The site on this monooxygenase poses a problem of mixed chemistry. It is built largely from β-strands and loops, where charged arginines and polar backbone groups lie beside small nonpolar patches. A binder has to cover the nonpolar parts while compensating the polar groups for any water it displaces. All structures and effects described here are computed, and none rests on a binding measurement.

Target sequence: MSSQGPLPTEDFTRVFRDHPGGVCVVTADAGSGPVAMTVTSVASVSVDPPLLVFSVSDASSSAPVLTSAATVVVHFLGEEGLPVAKLGATSGIDRFADRDAWTRLPGGEPLYHGARAWIRGRVTERLRAGTATLTVVEALQSGSTAQATGEDAPLVYHHRSWHRLSEGSLLSAPQAI

Starting design, a 71-residue minibinder with three helices: REISDEEIEAEIRRQMEDNGGRVPDDVNPDQMARLFAHQYMADASPEERERYFERYRAILAAALEEVRARR

In silico complex, binder last:
Amino acid sequence: MSSQGPLPTEDFTRVFRDHPGGVCVVTADAGSGPVAMTVTSVASVSVDPPLLVFSVSDASSSAPVLTSAATVVVHFLGEEGLPVAKLGATSGIDRFADRDAWTRLPGGEPLYHGARAWIRGRVTERLRAGTATLTVVEALQSGSTAQATGEDAPLVYHHRSWHRLSEGSLLSAPQAI
Amino acid sequence: REISDEEIEAEIRRQMEDNGGRVPDDVNPDQMARLFAHQYMADASPEERERYFERYRAILAAALEEVRARR
């Protein structure tokens, strides 16, 4: 038999297009100006120490800053944050033009309003993974900028469309995994 | 538990150090103090939140002035 090659790109992307993702926006400023990037790759990795991970594609205009920044802010978005999610996913615009939409943390990281939750963290590891950089972040600080705190429905991206979780999406009693 | 002035200052300075001691000119003490008063004092009375706002703002403004004066 011939050596089995990797899955064709079309098949890979088809599978992931149907995989729902929680919507986040990652911001940073490494000294040359702020960047923002919408991602659906954020995952919890460890509780002690508190680590999360996400990937940064080489194709992203934010990649030069995100691959060199010492700290980042990860925004976990709900329905109130949909404009931020769309903003961070739109190419060729100034994602920071509206100064009323964001502020800076004392360390300089941009922080958008309307985030269900946010985590400021230190990048502890970067690993090349094909055409992307896997970024490991140790969580240092958290908060919220959403006005509908506690009631803001989590935002989900699925089949190139934005969705929210609702009471109607609950299938069973809470179960720890 | 109410955070002390020393804890506020230590956290601010730690954040500045994490970014190499460089602080963008547009860090705004009023905006940060309002944000953190809302977040850390969510369950407190309006009067307690206002006192926290003033404390945070003053400490951050002083830290910013010190850092910028060294340039």

Mutations always refer to the binder, and each variant is built on and compared with the best design so far.

## Variant 1: E11T/I12W/Q15W

All three positions lie in helix 1. E11 forms a salt bridge with target R120, I12 grazes target P106, and Q15 rests against both while hydrogen-bonding to target Q141. The variant is inferior by the score, so the starting design stays.

The binder adopts a different pose. T11 and W12 make no lasting contact, while W15 lies against target T103 and P106 and hydrogen-bonds to the R104 backbone. Lost polar links and added bulk could both contribute, and the three mutations cannot be judged separately.

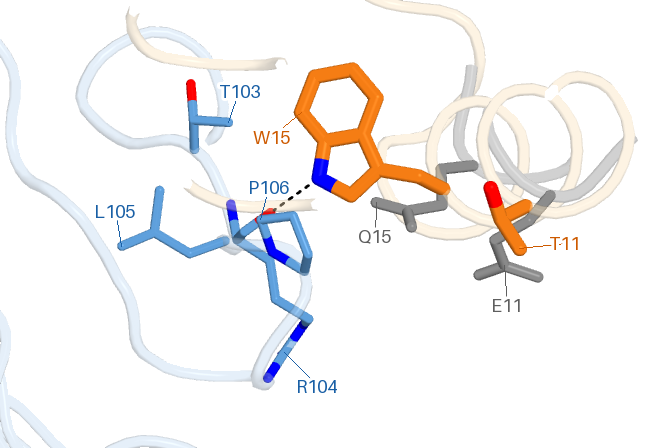
Q15W and E11T near target T103, R104, L105 and P106, with the old binder laid onto the new pose, old side chains in gray, new ones in orange and target residues in blue. Throughout, dashed lines are the polar contacts of just the one model drawn; the discussion ignores those that don't recur across predictions.

## Variant 2: Q31E

Q31, in helix 2, hydrogen-bonds to target T103. Glutamate here is predicted to improve binding, and the mutation is carried forward.

E31 keeps that bond, and binder N19 gains contact with target T71. A carboxylate may be a better acceptor for the threonine, and negative charge may suit this arginine-rich surface, although no new salt bridge appears.

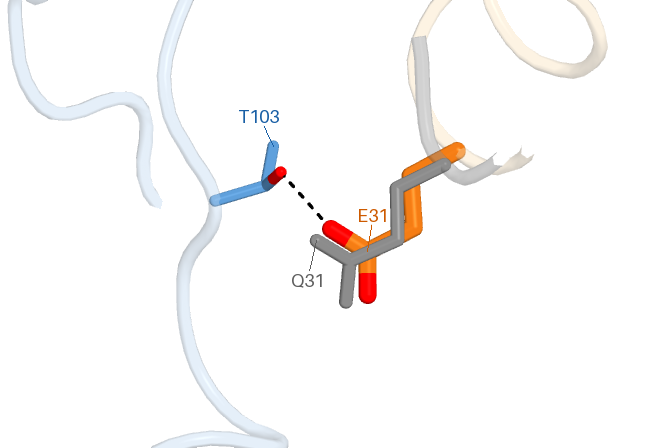
Q31E beside target T103.

## Variant 3: Q15E/D26N/Q39E

Q15 contacts target P106, R120 and Q141. D26, in the loop after helix 1, forms salt bridges with target R99 and R104. Q39, in helix 2, touches target G143 and hydrogen-bonds to the S142 backbone. The combination ranks far lower and is dropped.

E15 keeps the old partners and adds a salt bridge with R120, while E39 stays against G143 and bonds to the S144 backbone. N26 retains only a hydrogen bond to R104, and binder Y40 loses its bond to Q141. Giving up both D26 salt bridges is a plausible cause, though that mutation is never tested alone.

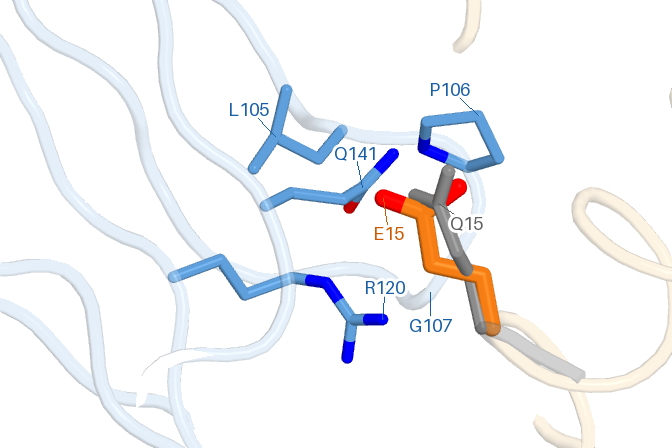
Q15E among target L105, P106, G107, R120 and Q141.

## Variant 4: M32Q

M32, in helix 2, lies along the target stretch from T103 to P106. With glutamine in its place the design ranks higher and becomes the best design so far.

Q32 still touches target L105 and P106, and adds hydrogen bonds to T103 and the R104 backbone. Binder R22 also comes against target G31. The amide probably satisfies polar groups on the strand that methionine merely covers.

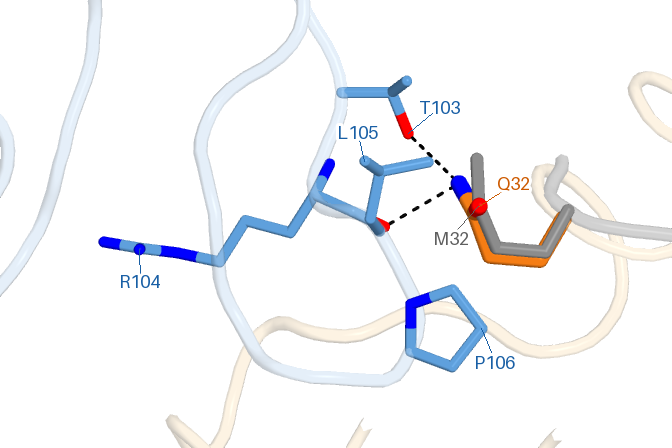
M32Q along target T103, R104, L105 and P106.

## Variant 5: R22K

Binder loop residue R22 touches target G31 and hydrogen-bonds to its backbone. Lysine is predicted to be harmless but no help, and arginine stays.

K22 has no persistent contact with the target, which suggests that the arginine's bond is worth little.

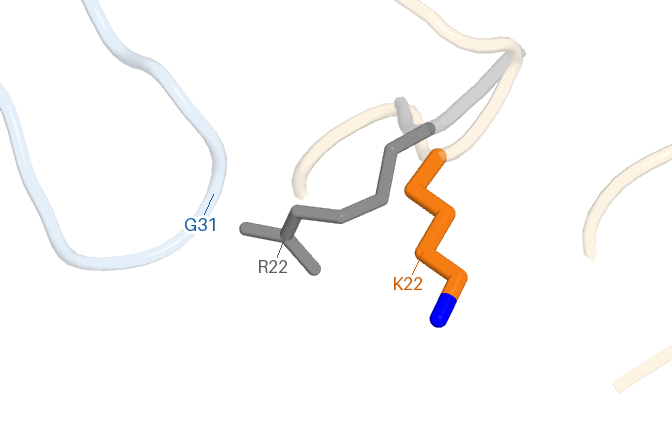
R22K near target G31.

## Variant 6: L60M

L60 reaches from helix 3 to target P106. The methionine variant is predicted to impair binding and is set aside.

M60 still touches P106. Elsewhere, binder M16 gains contact with P106 and L35 with target L111, while N19 leaves target T71 and F36 leaves P106. These exchanges give no clear explanation, though branched leucine may hold the surrounding side chains more firmly than flexible methionine.

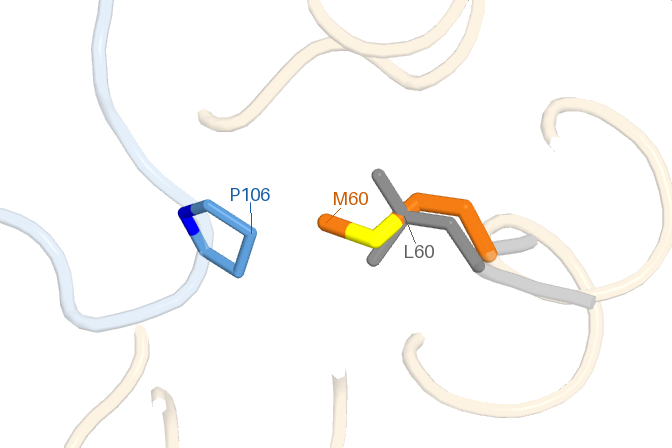
L60M next to target P106.

## Variant 7: Q15L

In the current model, Q15 sits against target P106 and R120. Leucine ranks far lower, so glutamine remains.

L15 touches both residues and target Q141, and its backbone hydrogen-bonds to R120. Binder D26 and L35 gain contacts, while N19 and F36 part from target T71 and Q141, respectively. The likely problem is a nonpolar side chain beside polar R120 and Q141. Glutamine can bond to Q141, as it does in several other models, and leucine's side chain cannot.

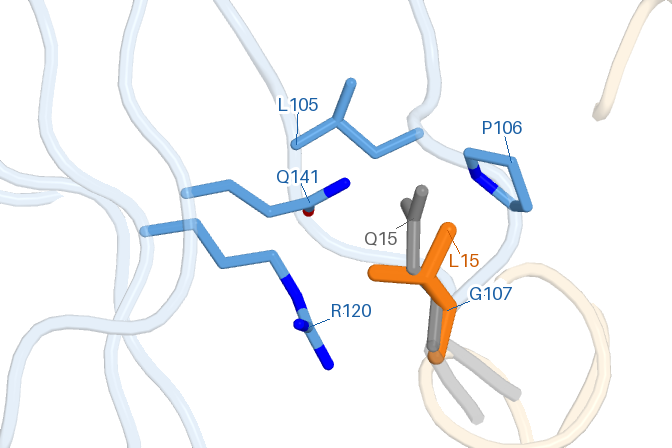
Q15L among target L105, P106, G107, R120 and Q141.

## Variant 8: P24Y/A37V/H38Y

Loop residue P24 rests on target R104 and G108, while A37 and H38 in helix 2 make no stable target contact. Together the mutations are superior by the score, and all three are carried forward.

Y24 spans target D29, R104, G107 and G108 and hydrogen-bonds to the D29 backbone. Y38 bonds to the backbone of target A146, and V37 stays out of contact. Binder R22 now engages target A30 and E31 settles against T103, while N19 loses T71 and F36 loses L105 and P106. Both tyrosines may help by reaching backbone groups that the shorter residues miss, but the gain belongs to the set.

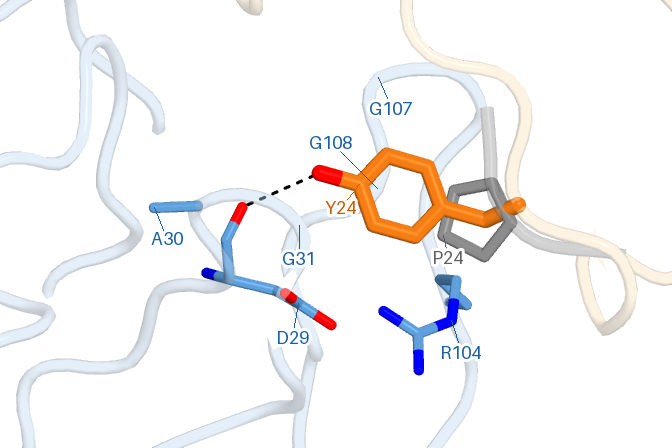
P24Y with target D29, A30, G31, R104, G107 and G108.

## Variant 9: L35Y

L35, in helix 2, makes a nonpolar contact with target L111. Tyrosine here is predicted to be harmful and is not kept.

Y35 touches target T145 instead, and binder E31 no longer nestles against T103. New contacts from binder N19 and Y24 do not compensate. The larger ring appears to be a poor fit where two leucines previously met.

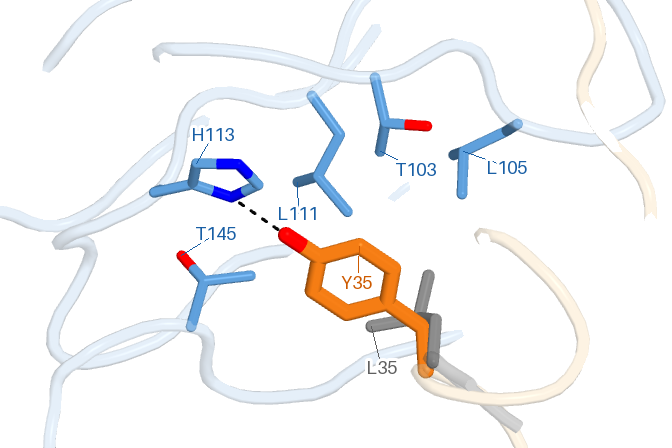
L35Y near target T103, L105, L111, H113 and T145.

## Variant 10: Q15N/Y24I/Y40L

Q15 touches target P106 and R120 and bonds to Q141, Y24 lies between target D29 and R104, and Y40 in helix 2 only brushes Q141 and S142. This variant is far inferior by the score and is discarded.

No reliable binding pose emerges, so there are no new contacts to interpret. Shortening residue 15 and removing the ring at 24 could weaken two anchors at once, but the share of each mutation is unknown.

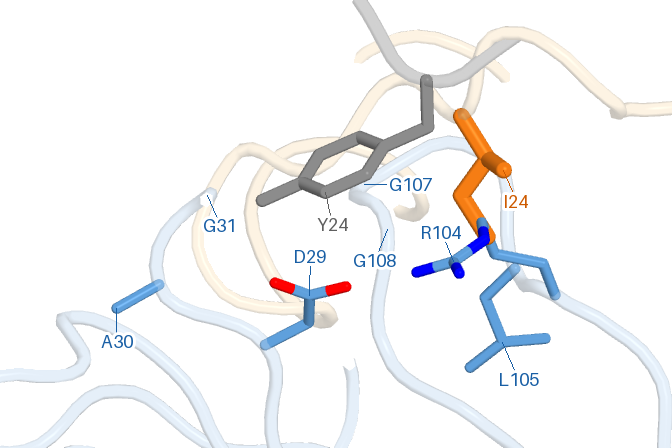
Y24I with the variant laid onto the earlier design's pose, near target D29, R104, G107 and G108.

## Variant 11: Q32K

Q32 hydrogen-bonds to target T103 and the R104 backbone and touches L105 and P106. Lysine is predicted to impair binding severely, so Q32 stays.

The model cannot place this binder with confidence. Lysine lacks the amide's ability both to donate and to accept hydrogen bonds, and it would bring positive charge into a close contact near R104. That could explain why it fares poorly where even methionine supports a pose.

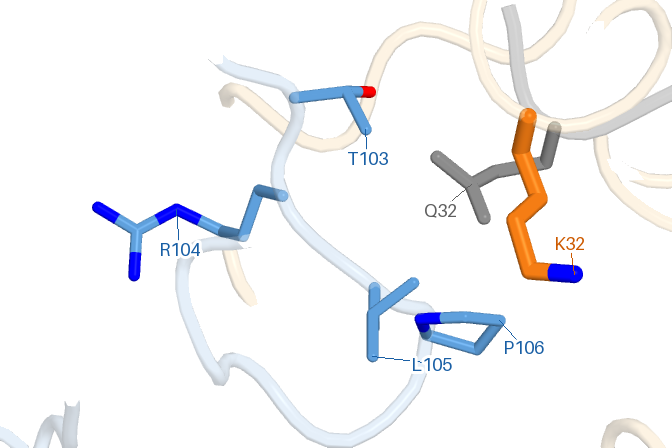
Q32K with target T103, R104, L105 and P106.

## Variant 12: Y40F

Y40 makes only glancing contact with target Q141 and S142. Removing its hydroxyl leaves the ranking about the same, and tyrosine is retained.

F40 has no lasting target contact. The hydroxyl bonds to Q141 in the starting design, but seems dispensable in this one.

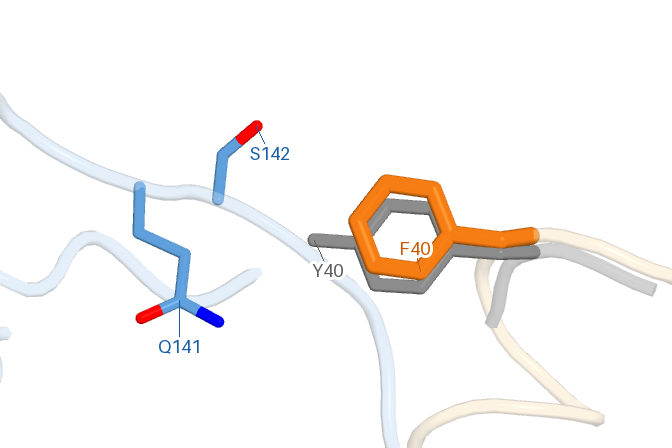
Y40F near target Q141 and S142.

## Variant 13: Y24R

Y24 covers target D29, R104, G107 and G108, with a hydrogen bond to the D29 backbone. The arginine variant ranks far lower and goes no further.

R24 forms a salt bridge with D29 and still touches R104 and G108, but its charge sits close to that of R104. The G107 contact disappears, as does the close fit of binder R22 against target A30. Repulsion and the loss of the ring's broad surface probably outweigh the new ion pair.

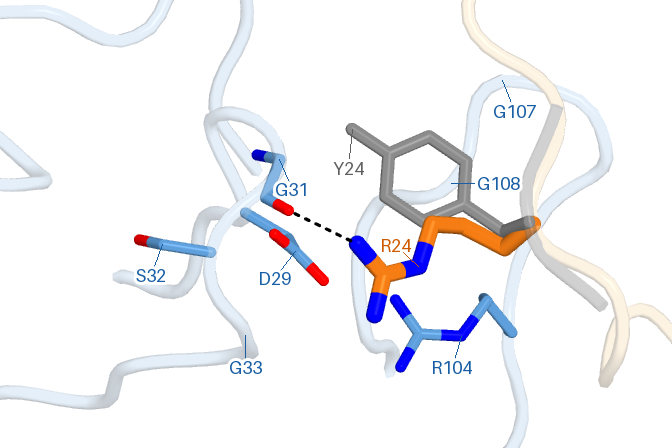
Y24R among target D29, G31, R104, G107 and G108.

## Variant 14: R22K

With Y24 present, binder R22 touches target A30 and bonds to its backbone. Lysine again makes no appreciable difference to the score, and R22 stays.

K22 lies against target A30 and G31 without the hydrogen bond. Two neutral results in different backgrounds suggest that this position does not depend on arginine's particular bonding.

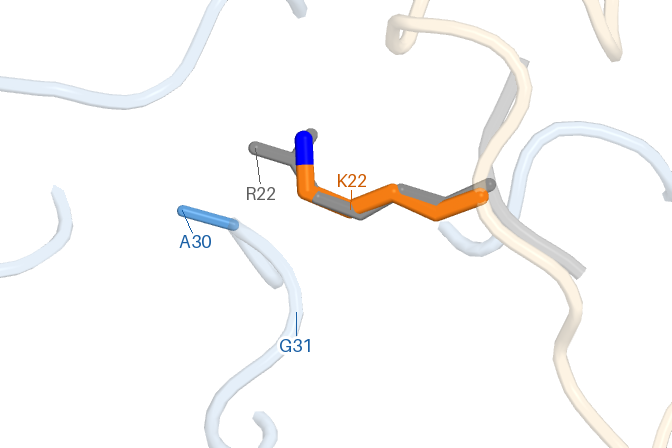
R22K beside target A30 and G31.

## Variant 15: D18Y

D18, in helix 1, forms salt bridges with target R120 and R122. Tyrosine is inferior by the score and is not adopted.

Y18 contacts target T71, R122 and L140, and binder M16 reaches P106. Both salt bridges are gone, however, along with the bond from binder N19 to the D29 backbone and the contact between Y24 and G107. Extra surface contact apparently cannot replace a negative charge beside two arginines.

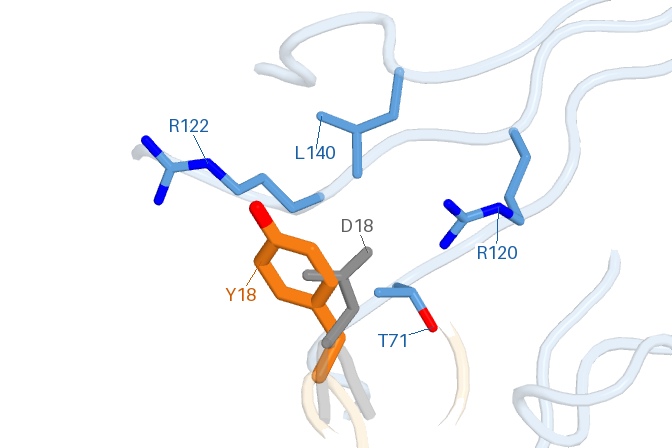
D18Y with target T71, R120, R122 and L140.

## Variant 16: D18E

The same aspartate, paired with target R120 and R122, is lengthened by one carbon. This mutation is predicted to be harmless, with no clear gain, so D18 remains.

E18 keeps only the R120 salt bridge, and binder M16 again touches target P106. Taken with D18Y, this suggests that the charge matters more than bridging both arginines.

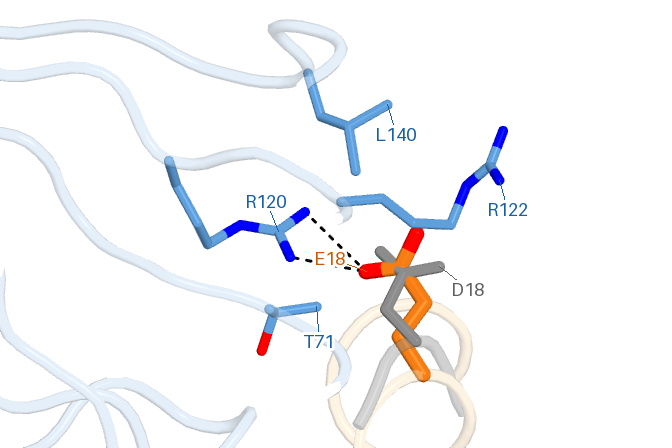
D18E with target T71, R120, R122 and L140.

## The resulting design

The best design overall is variant 8, which carries P24Y/Q31E/M32Q/A37V/H38Y. It ranks far higher than the starting design, and its interface is predicted with confidence.

Final sequence: REISDEEIEAEIRRQMEDNGGRVYDDVNPDEQARLFVYQYMADASPEERERYFERYRAILAAALEEVRARR

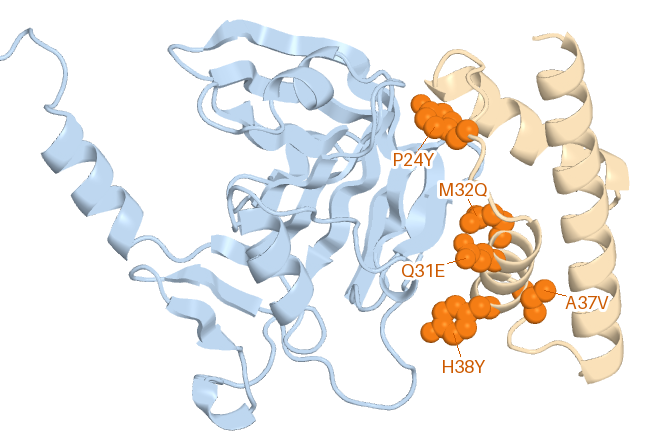
The final complex, with the target in pale blue, the binder in pale orange and side chains that differ from the start as orange spheres.

## What this target wants from a binder

The predictions favor close, polar contact along target T103 to P106. Glutamine at binder position 32 supplies hydrogen bonds along with surface contact, and glutamate at 31 suits T103. Glutamine is also preferred at 15, beside target P106, R120 and Q141.

Acidic side chains suit the target's arginines. Position 18 takes aspartate or glutamate, and D26 pairs with R99 and R104, though its value is not isolated. Tyrosine at 24 fits between target D29 and R104, while leucines at 35 and 60 cover target L111 and P106. Binder N19, Y38 and Q39 add hydrogen bonds to the target's backbone, with their individual worth untested. Position 22 tolerates lysine, and 40 tolerates phenylalanine.

The predictions argue against positive charge at 24 or 32, leucine at 15, tyrosine at 18 or 35, and methionine at 60. A new salt bridge or added contact is no guarantee of better predicted binding when it displaces a side chain that already suits its neighbours.